The target is the RutC family protein YoaB: MPITRLGTDANPNMASAVVHNGILTTMGVIDVTKDANLEQQAQNILDKIDALLKEGGTDKSKLLTANIWLKDIGRDFAPFNTVWQKWILPDNKPIRACVEANLAFPQLLVEIQVTAAVE

The starting design is a 72-residue minibinder: QYYADSMSDEELEELAEEIAEEFPGADEEEIEDYAYAASFYLKAGDPDAFEQAVERIKKALAKGKPLWGVLQ

In silico complex, binder last:
């Protein structure tokens, strides 16, 4: 099966998403909006994920997996989950791992990567 | 030199304005957000990485593409 790549021009080191064998996988998505708090970064990231899923021919009703990296899980797990729960579809929840990690830039509070089925 | 160079908020605003003038229709506030994030490379003592990030921003703008992913 051919591999479709989205967003190949933004960075010489990566694509924004790939589709292979009926599965779309996004890059790790971040939000660099200046002075954005955790909830704002999370919402902006989820909006970008919605757009990437749509560009790849799918949507969040077909999510399979989610990986979430939080800079400070003790502080931010609860507010992140509030944003997350509003965004997911209750009957189509992905599996999820949510962990703590240092992120690439100091202002980043959250990074999210998802996979979804493409039909 | 550990933190040899940095840019103030005003210098980053000026850079974003210059870039936005080069590309009609570009969102200057968005460019500033990306330049601000990239300025961490200057604080870390890696001005070449900062320059590469600025060039990726310009290339994306020239193609009318979103800036998503240029820093990653």
């Amino acid at each position: 099966m051919p591999i479709t790549r989205l967003g190949t021009d933004a960075n010489p080191n990566m694509a924004s998403a790939v589709v292979h064998n009926g599965i779309l996988t996004t890059m790790g998505v971040i939000d660099v909006t200046k002075d954005a708090n955790l909830e704002q970064q999370a919402q902006n990231i989820l909006d970008k994920i919605d757009a990437l899923l749509k560009e790849g021919g799918t949507d969040k009703s077909k999510l399979l997996t989610a990986n979430i990296w939080l800079k400070d899980i003790g502080r931010d797990f609860a507010p992140f989950n509030t944003v997350w729960q509003k965004w997911i579809l209750p009957d189509n929840k992905p599996i999820r791992a949510c962990v703590e990690a240092n992120l690439a830039f100091p202002q980043l509070l959250v990074e999210i990567q998802v996979t979804a089925a493409v039909e | 030199q550990y933190y040899a160079d940095s840019m103030s908020d005003e210098e980053l605003e000026e850079l974003a304005e210059e870039i936005a003038e080069e590309f009609p229709g570009a969102d200057e506030e968005e460019i500033e957000d990306y330049a601000y994030a990239a300025s961490f490379y200057l604080k870390a003592g890696d001005p070449d990485a900062f320059e590469q990030a600025v060039e990726r921003i310009k290339k994306a703008l020239a193609k009318g593409k979103p800036l998503w992913g240029v820093l990653q």

The site consists mostly of target loops. The binder's second helix lies against target Val32, Thr33, Lys34, Phe105 and Pro106, and its third meets target Asp9 and Pro12. Its C-terminal loop reaches several target residues, including Ala10, Asn11 and the helical Lys48 and Ala51. All structures and outcomes here are computed, not measured. Each variant is made from, and compared with, the best design so far, called the reference.

After mutating aspartate 33 to leucine and lysine 63 to glutamate, how well does the binder bind? Far less well, the prediction says. In the reference, binder Asp33 hydrogen-bonds to the backbone of target Lys34, and binder Lys63 forms a salt bridge with target Asp9. The variant cannot be placed reliably, but leucine's side chain cannot hydrogen-bond, and glutamate may repel Asp9.

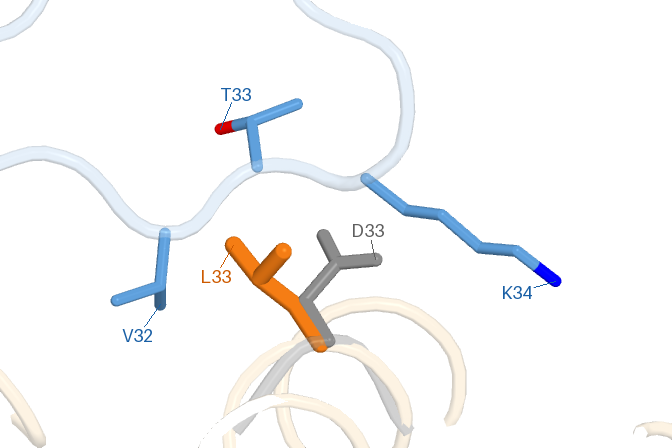
Aspartate 33 to leucine, overlaid on the earlier pose, with the old side chain gray, the new orange, and target Val32, Thr33 and Lys34 blue. These views use one predicted model apiece and draw its polar contacts as dashes; the discussion ignores those that don't recur across predictions.

How do tryptophan 68 to glutamate and leucine 71 to tyrosine affect binding strength? Predicted strength falls sharply. Binder Trp68 rests against target Lys48 and Ala51, and binder Leu71 against target Phe105. No dependable pose emerges once they change; losing the large nonpolar ring is one possible cause.

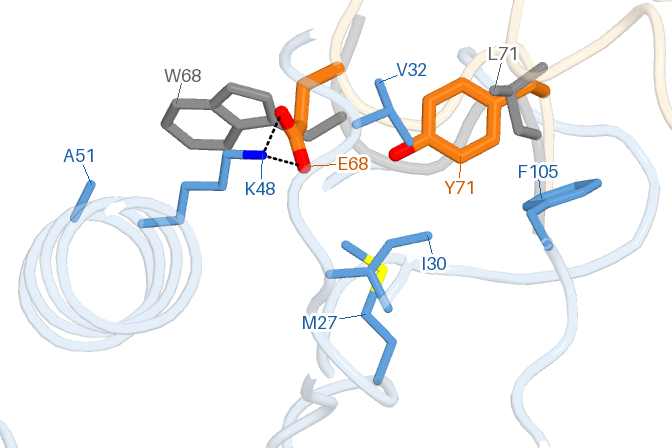
Tryptophan 68 to glutamate and leucine 71 to tyrosine, with target Lys48, Ala51 and Phe105.

Would aspartate 9 to asparagine, arginine 56 to leucine, tryptophan 68 to leucine and leucine 71 to glutamine be a gain or a loss? A large predicted loss. Besides the two loop contacts, this puts at risk binder Asp9's salt bridge with target Lys34 and binder Arg56's contact with target Pro12. The pose is uncertain, and no single mutation can be blamed.

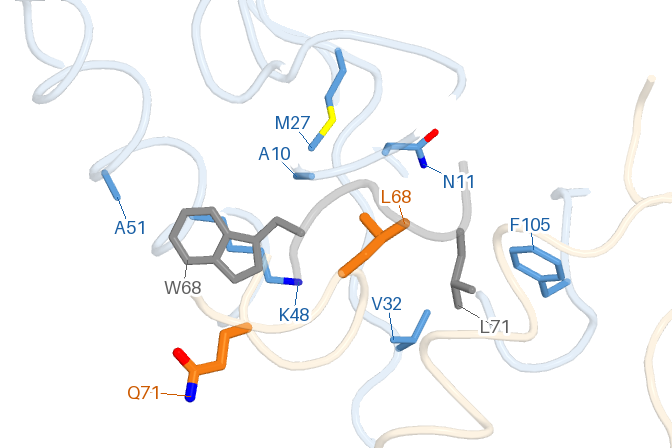
Tryptophan 68 to leucine and leucine 71 to glutamine, with target Lys48, Ala51 and Phe105.

Do alanine 37 to glutamine and leucine 71 to isoleucine give the target a stronger partner? No, a weaker one is predicted. Binder Ala37 sits against target Val32, where glutamine may not fit, and isoleucine's branching may suit target Phe105 less well. Without a trustworthy pose, both ideas remain guesses.

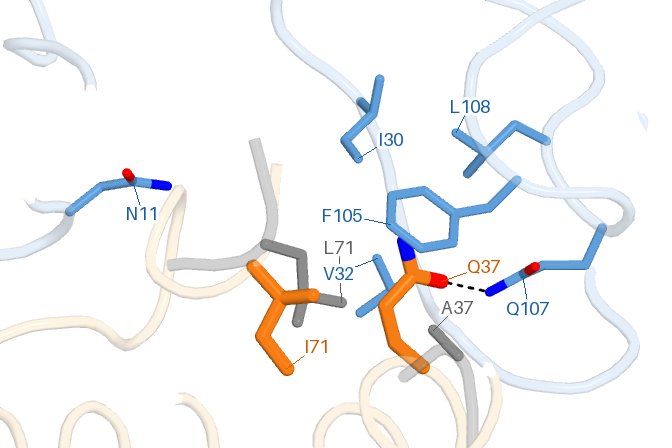
Alanine 37 to glutamine and leucine 71 to isoleucine, with target Val32 and Phe105.

How well does the binder bind after aspartate 33 to arginine, tyrosine 34 to leucine, phenylalanine 40 to threonine and valine 70 to threonine? Much less well, as modelled. The first two original residues touch target Val32, the third target Phe105 and Pro106, and the fourth target Ala10. The variant's placement is unresolved, perhaps because nonpolar packing is lost or arginine repels target Lys34.

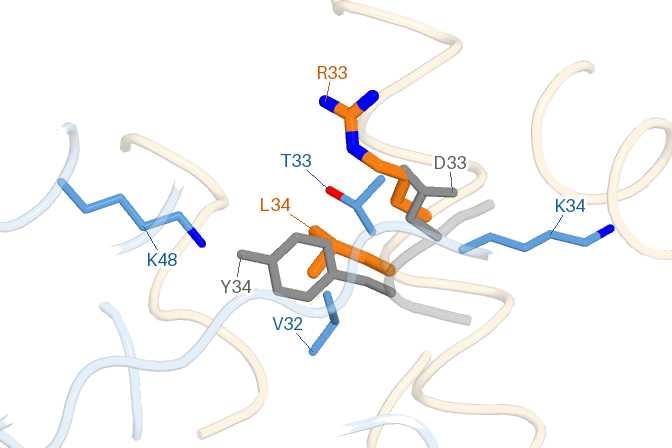
Aspartate 33 to arginine and tyrosine 34 to leucine, with target Val32, Thr33 and Lys34.

What is the impact of glutamate 28 to lysine, tyrosine 41 to phenylalanine, alanine 60 to proline and valine 70 to alanine? Predicted binding strength increases, and all four enter the reference. Binder Pro60 packs against target Asp9 and Ala10, where alanine had no steady contact, and neighbouring binder Lys59 gains a salt bridge with that aspartate. Binder positions 41 and 70 keep their partners, target Phe105 and Ala10. Binder position 28 stays off the interface, and binder Tyr34 loses touch with target Val32. The contacts around the proline may explain the gain, though this variant cannot isolate them.

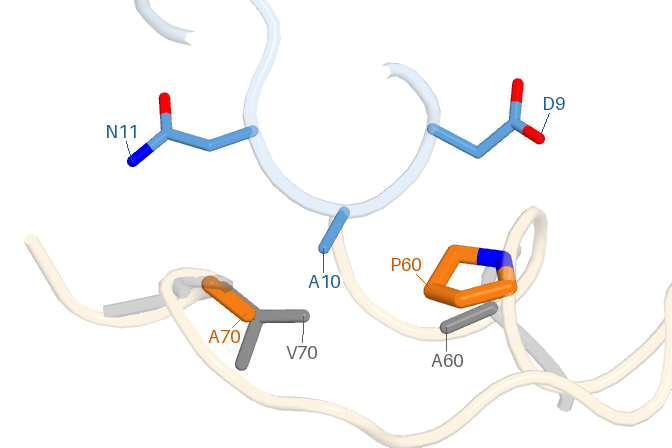
Valine 70 to alanine and alanine 60 to proline, with target Asp9, Ala10 and Asn11.

Is leucine 67 to phenylalanine a gain or a loss for binding? A predicted gain, and it is carried forward. The leucine has no lasting target contact, while the ring just grazes target Ala10. Elsewhere, binder Asp33 trades its hydrogen bond to target Lys34 for packing. These small shifts do not clearly explain the improvement.

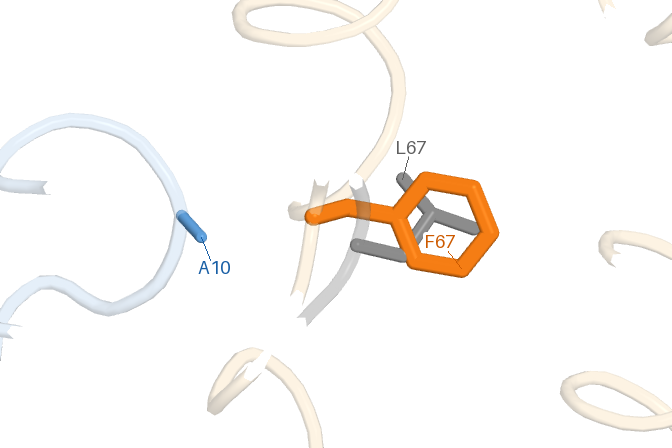
Leucine 67 to phenylalanine, with target Ala10.

Does aspartate 5 to glutamate make the binder a stronger partner? No, a roughly equivalent one is predicted, so the reference stays. Both residues are acidic, and neither engages the target from this binder loop. Binder Asp33 regains its hydrogen bond to target Lys34, without evident benefit.

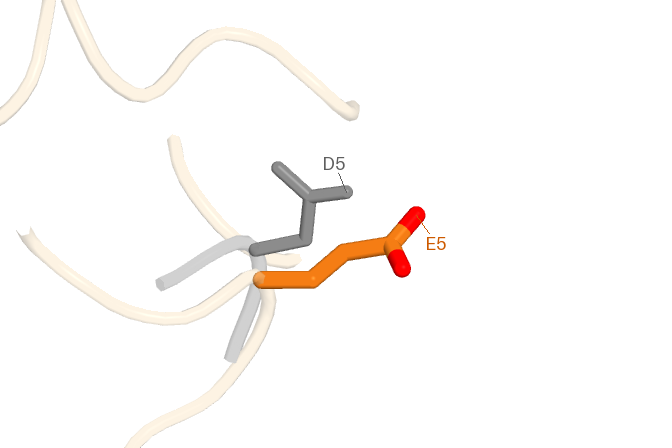
Aspartate 5 to glutamate, with no target residue close enough to draw.

After phenylalanine 40 to leucine, phenylalanine 41 to alanine, lysine 63 to glutamate and glycine 69 to alanine, how does binding fare? It is expected to be far weaker. In the reference, both rings meet target Phe105, the lysine pairs with target Asp9, and the glycine's backbone hydrogen-bonds to target Asn11. The variant has no credible pose; lost packing, charge repulsion and crowding could each contribute.

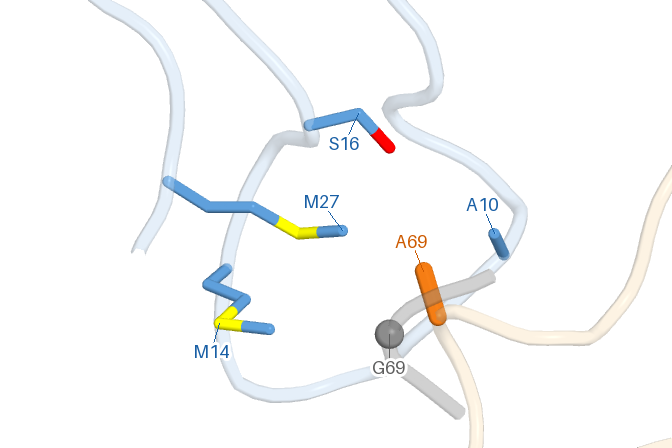
Glycine 69 to alanine, with target Ala10, Met14, Ser16 and Met27.

What does proline 60 to alanine do to binding strength? Computed strength drops steeply. Alanine still touches target Ala10 but loses target Asp9, as does binder Lys59, and binder Ala70 parts from target Ala10. Restored contacts at binder Asp33 and Tyr34 do not compensate. This lone reversal shows that the proline matters, perhaps because its rigid ring both packs against the target loop and positions the lysine for its salt bridge.

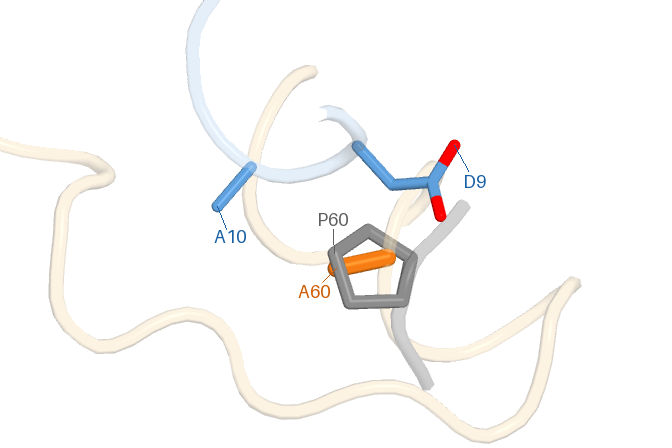
Proline 60 to alanine, with target Asp9 and Ala10.

Would binding gain or lose from aspartate 5 to tyrosine and tryptophan 68 to tyrosine? It is predicted to lose. Binder position 5 stays clear of the target, while binder Tyr68 keeps target Lys48 but exchanges Ala51 for Leu52. The smaller ring is the likelier cause, although the mutations are not separated here.

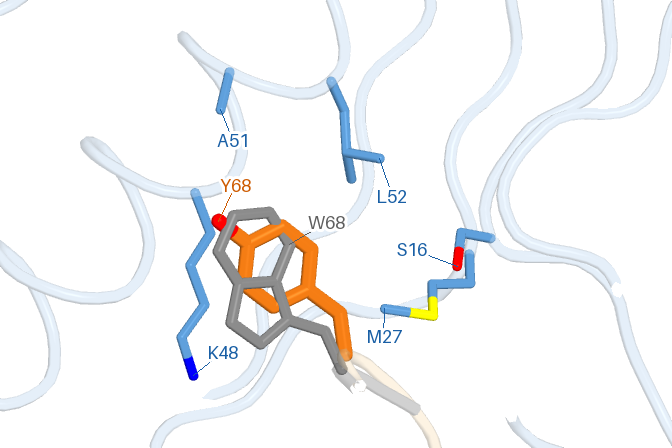
Tryptophan 68 to tyrosine, with target Lys48, Ala51 and Leu52.

Does the target get a stronger partner from glutamate 29 to lysine and alanine 35 to leucine? Yes, by prediction, and both join the reference. These positions in the binder's second helix have no steady target contact before or after, so contacts do not explain the result. An effect on the binder's own packing or charge is possible.

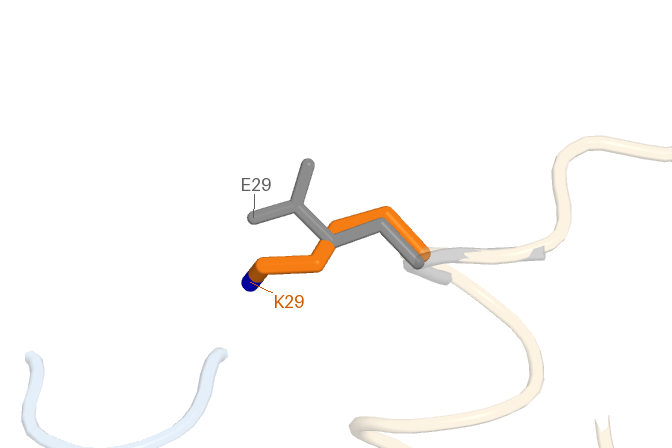
Glutamate 29 to lysine, with no target residue close enough to draw.

With tryptophan 68 to phenylalanine, how well does the binder bind? Less well than before, as computed. In the current reference, binder Trp68 spans target Lys48, Ala51 and Leu52. Phenylalanine misses Ala51, as tyrosine does, which suggests that a single ring covers too little of this target helix.

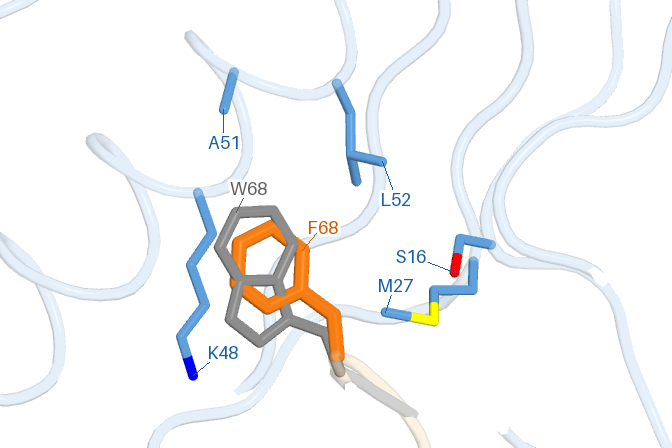
Tryptophan 68 to phenylalanine, with target Lys48, Ala51 and Leu52.

How does binding strength respond to glycine 69 to glutamine? Modelled strength decreases greatly. Glutamine keeps the backbone hydrogen bond to target Asn11, hydrogen-bonds to target Ser16, and touches target Ala10 and Met27. Binder Trp68 and Gln72 also gain contacts, but lose target Ala51 and Met14 respectively, while binder Pro60 loses target Asp9. Making room for a side chain seems to displace more valuable interactions.

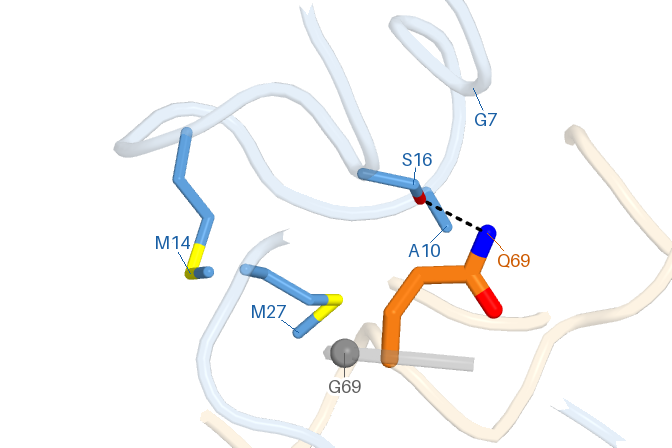
Glycine 69 to glutamine, with target Ala10, Met14, Ser16 and Met27.

Do aspartate 33 to tyrosine, tyrosine 36 to aspartate, phenylalanine 40 to lysine and arginine 56 to tyrosine add up to a gain or a loss? A heavy predicted loss. The first two original residues lie against target Lys34, the phenylalanine against target Phe105 and Pro106, and the arginine against target Pro12. A charged lysine may suit the nonpolar Phe105 patch poorly, but the new pose is too uncertain to tell.

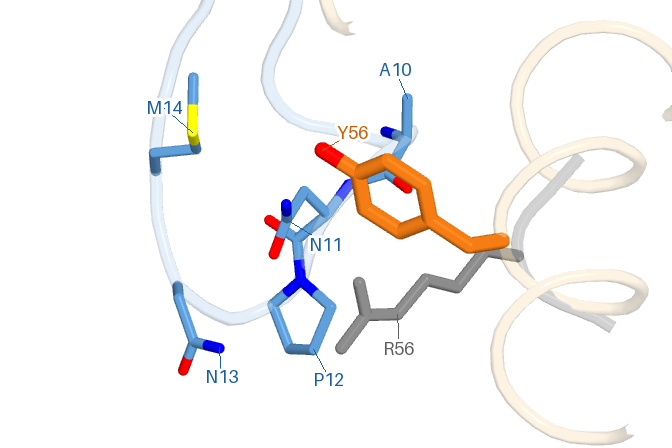
Arginine 56 to tyrosine, overlaid on the earlier pose, with target Asn11, Pro12 and Asn13.

Is the binder a stronger partner with aspartate 33 to asparagine, lysine 59 to tyrosine, tryptophan 68 to phenylalanine and glycine 69 to valine? No, a far weaker one is expected. The mutations remove a negative charge beside target Lys34 and a salt-bridge partner of target Asp9, shrink the ring at target Ala51, and add bulk near target Asn11. No reliable pose is found, and any of these could matter.

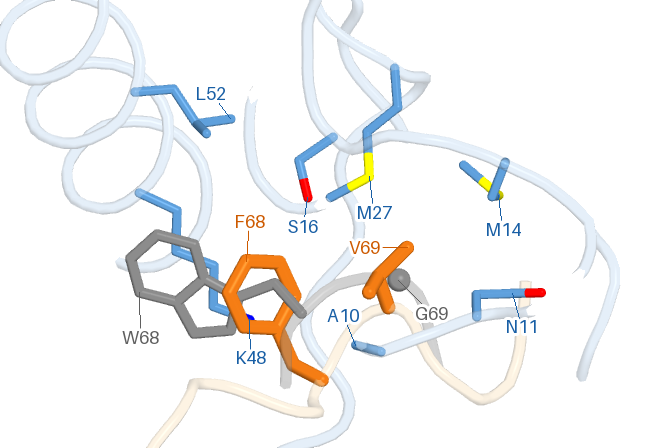
Tryptophan 68 to phenylalanine and glycine 69 to valine, with target Asn11, Met27, Lys48 and Leu52.

The best design carries glutamate 28 to lysine, glutamate 29 to lysine, alanine 35 to leucine, tyrosine 41 to phenylalanine, alanine 60 to proline, leucine 67 to phenylalanine and valine 70 to alanine. Its interface is modelled confidently, and it is predicted to bind far better than the start: QYYADSMSDEELEELAEEIAEEFPGADKKEIEDYLYAASFFLKAGDPDAFEQAVERIKKPLAKGKPFWGALQ

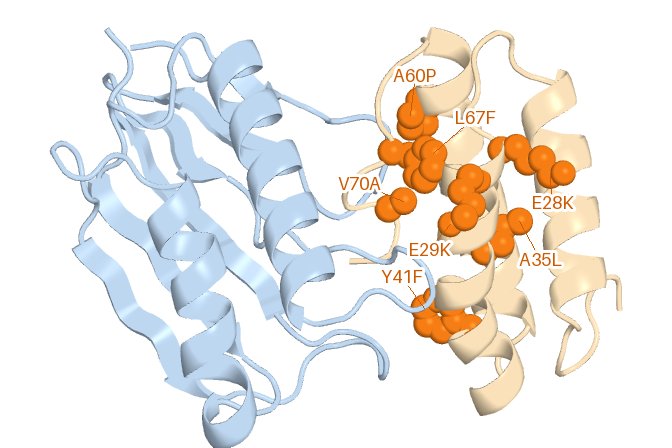
The final complex, with the target pale blue, the binder pale orange, and side chains that differ from the start as orange spheres.

Against this target, the predictions most clearly favor three binder residues: Pro60 against target Asp9 and Ala10, the broad ring of Trp68 across target Lys48, Ala51 and Leu52, and tiny Gly69 with its backbone bonded to target Asn11. Binder Phe67 also helps, as does the pair Lys29 and Leu35, for less clear reasons.

On weaker evidence from combined mutations, they favor lysines at binder positions 59 and 63 beside target Asp9, and aromatic rings at 40 and 41 with leucine at 71 around target Phe105. They likewise favor a small residue at binder position 37 against target Val32, and aspartates at 9 and 33 near target Lys34. They disfavor shrinking the tryptophan, removing the proline, enlarging the glycine even when that adds contacts, and probably placing like charges opposite target Asp9 or Lys34.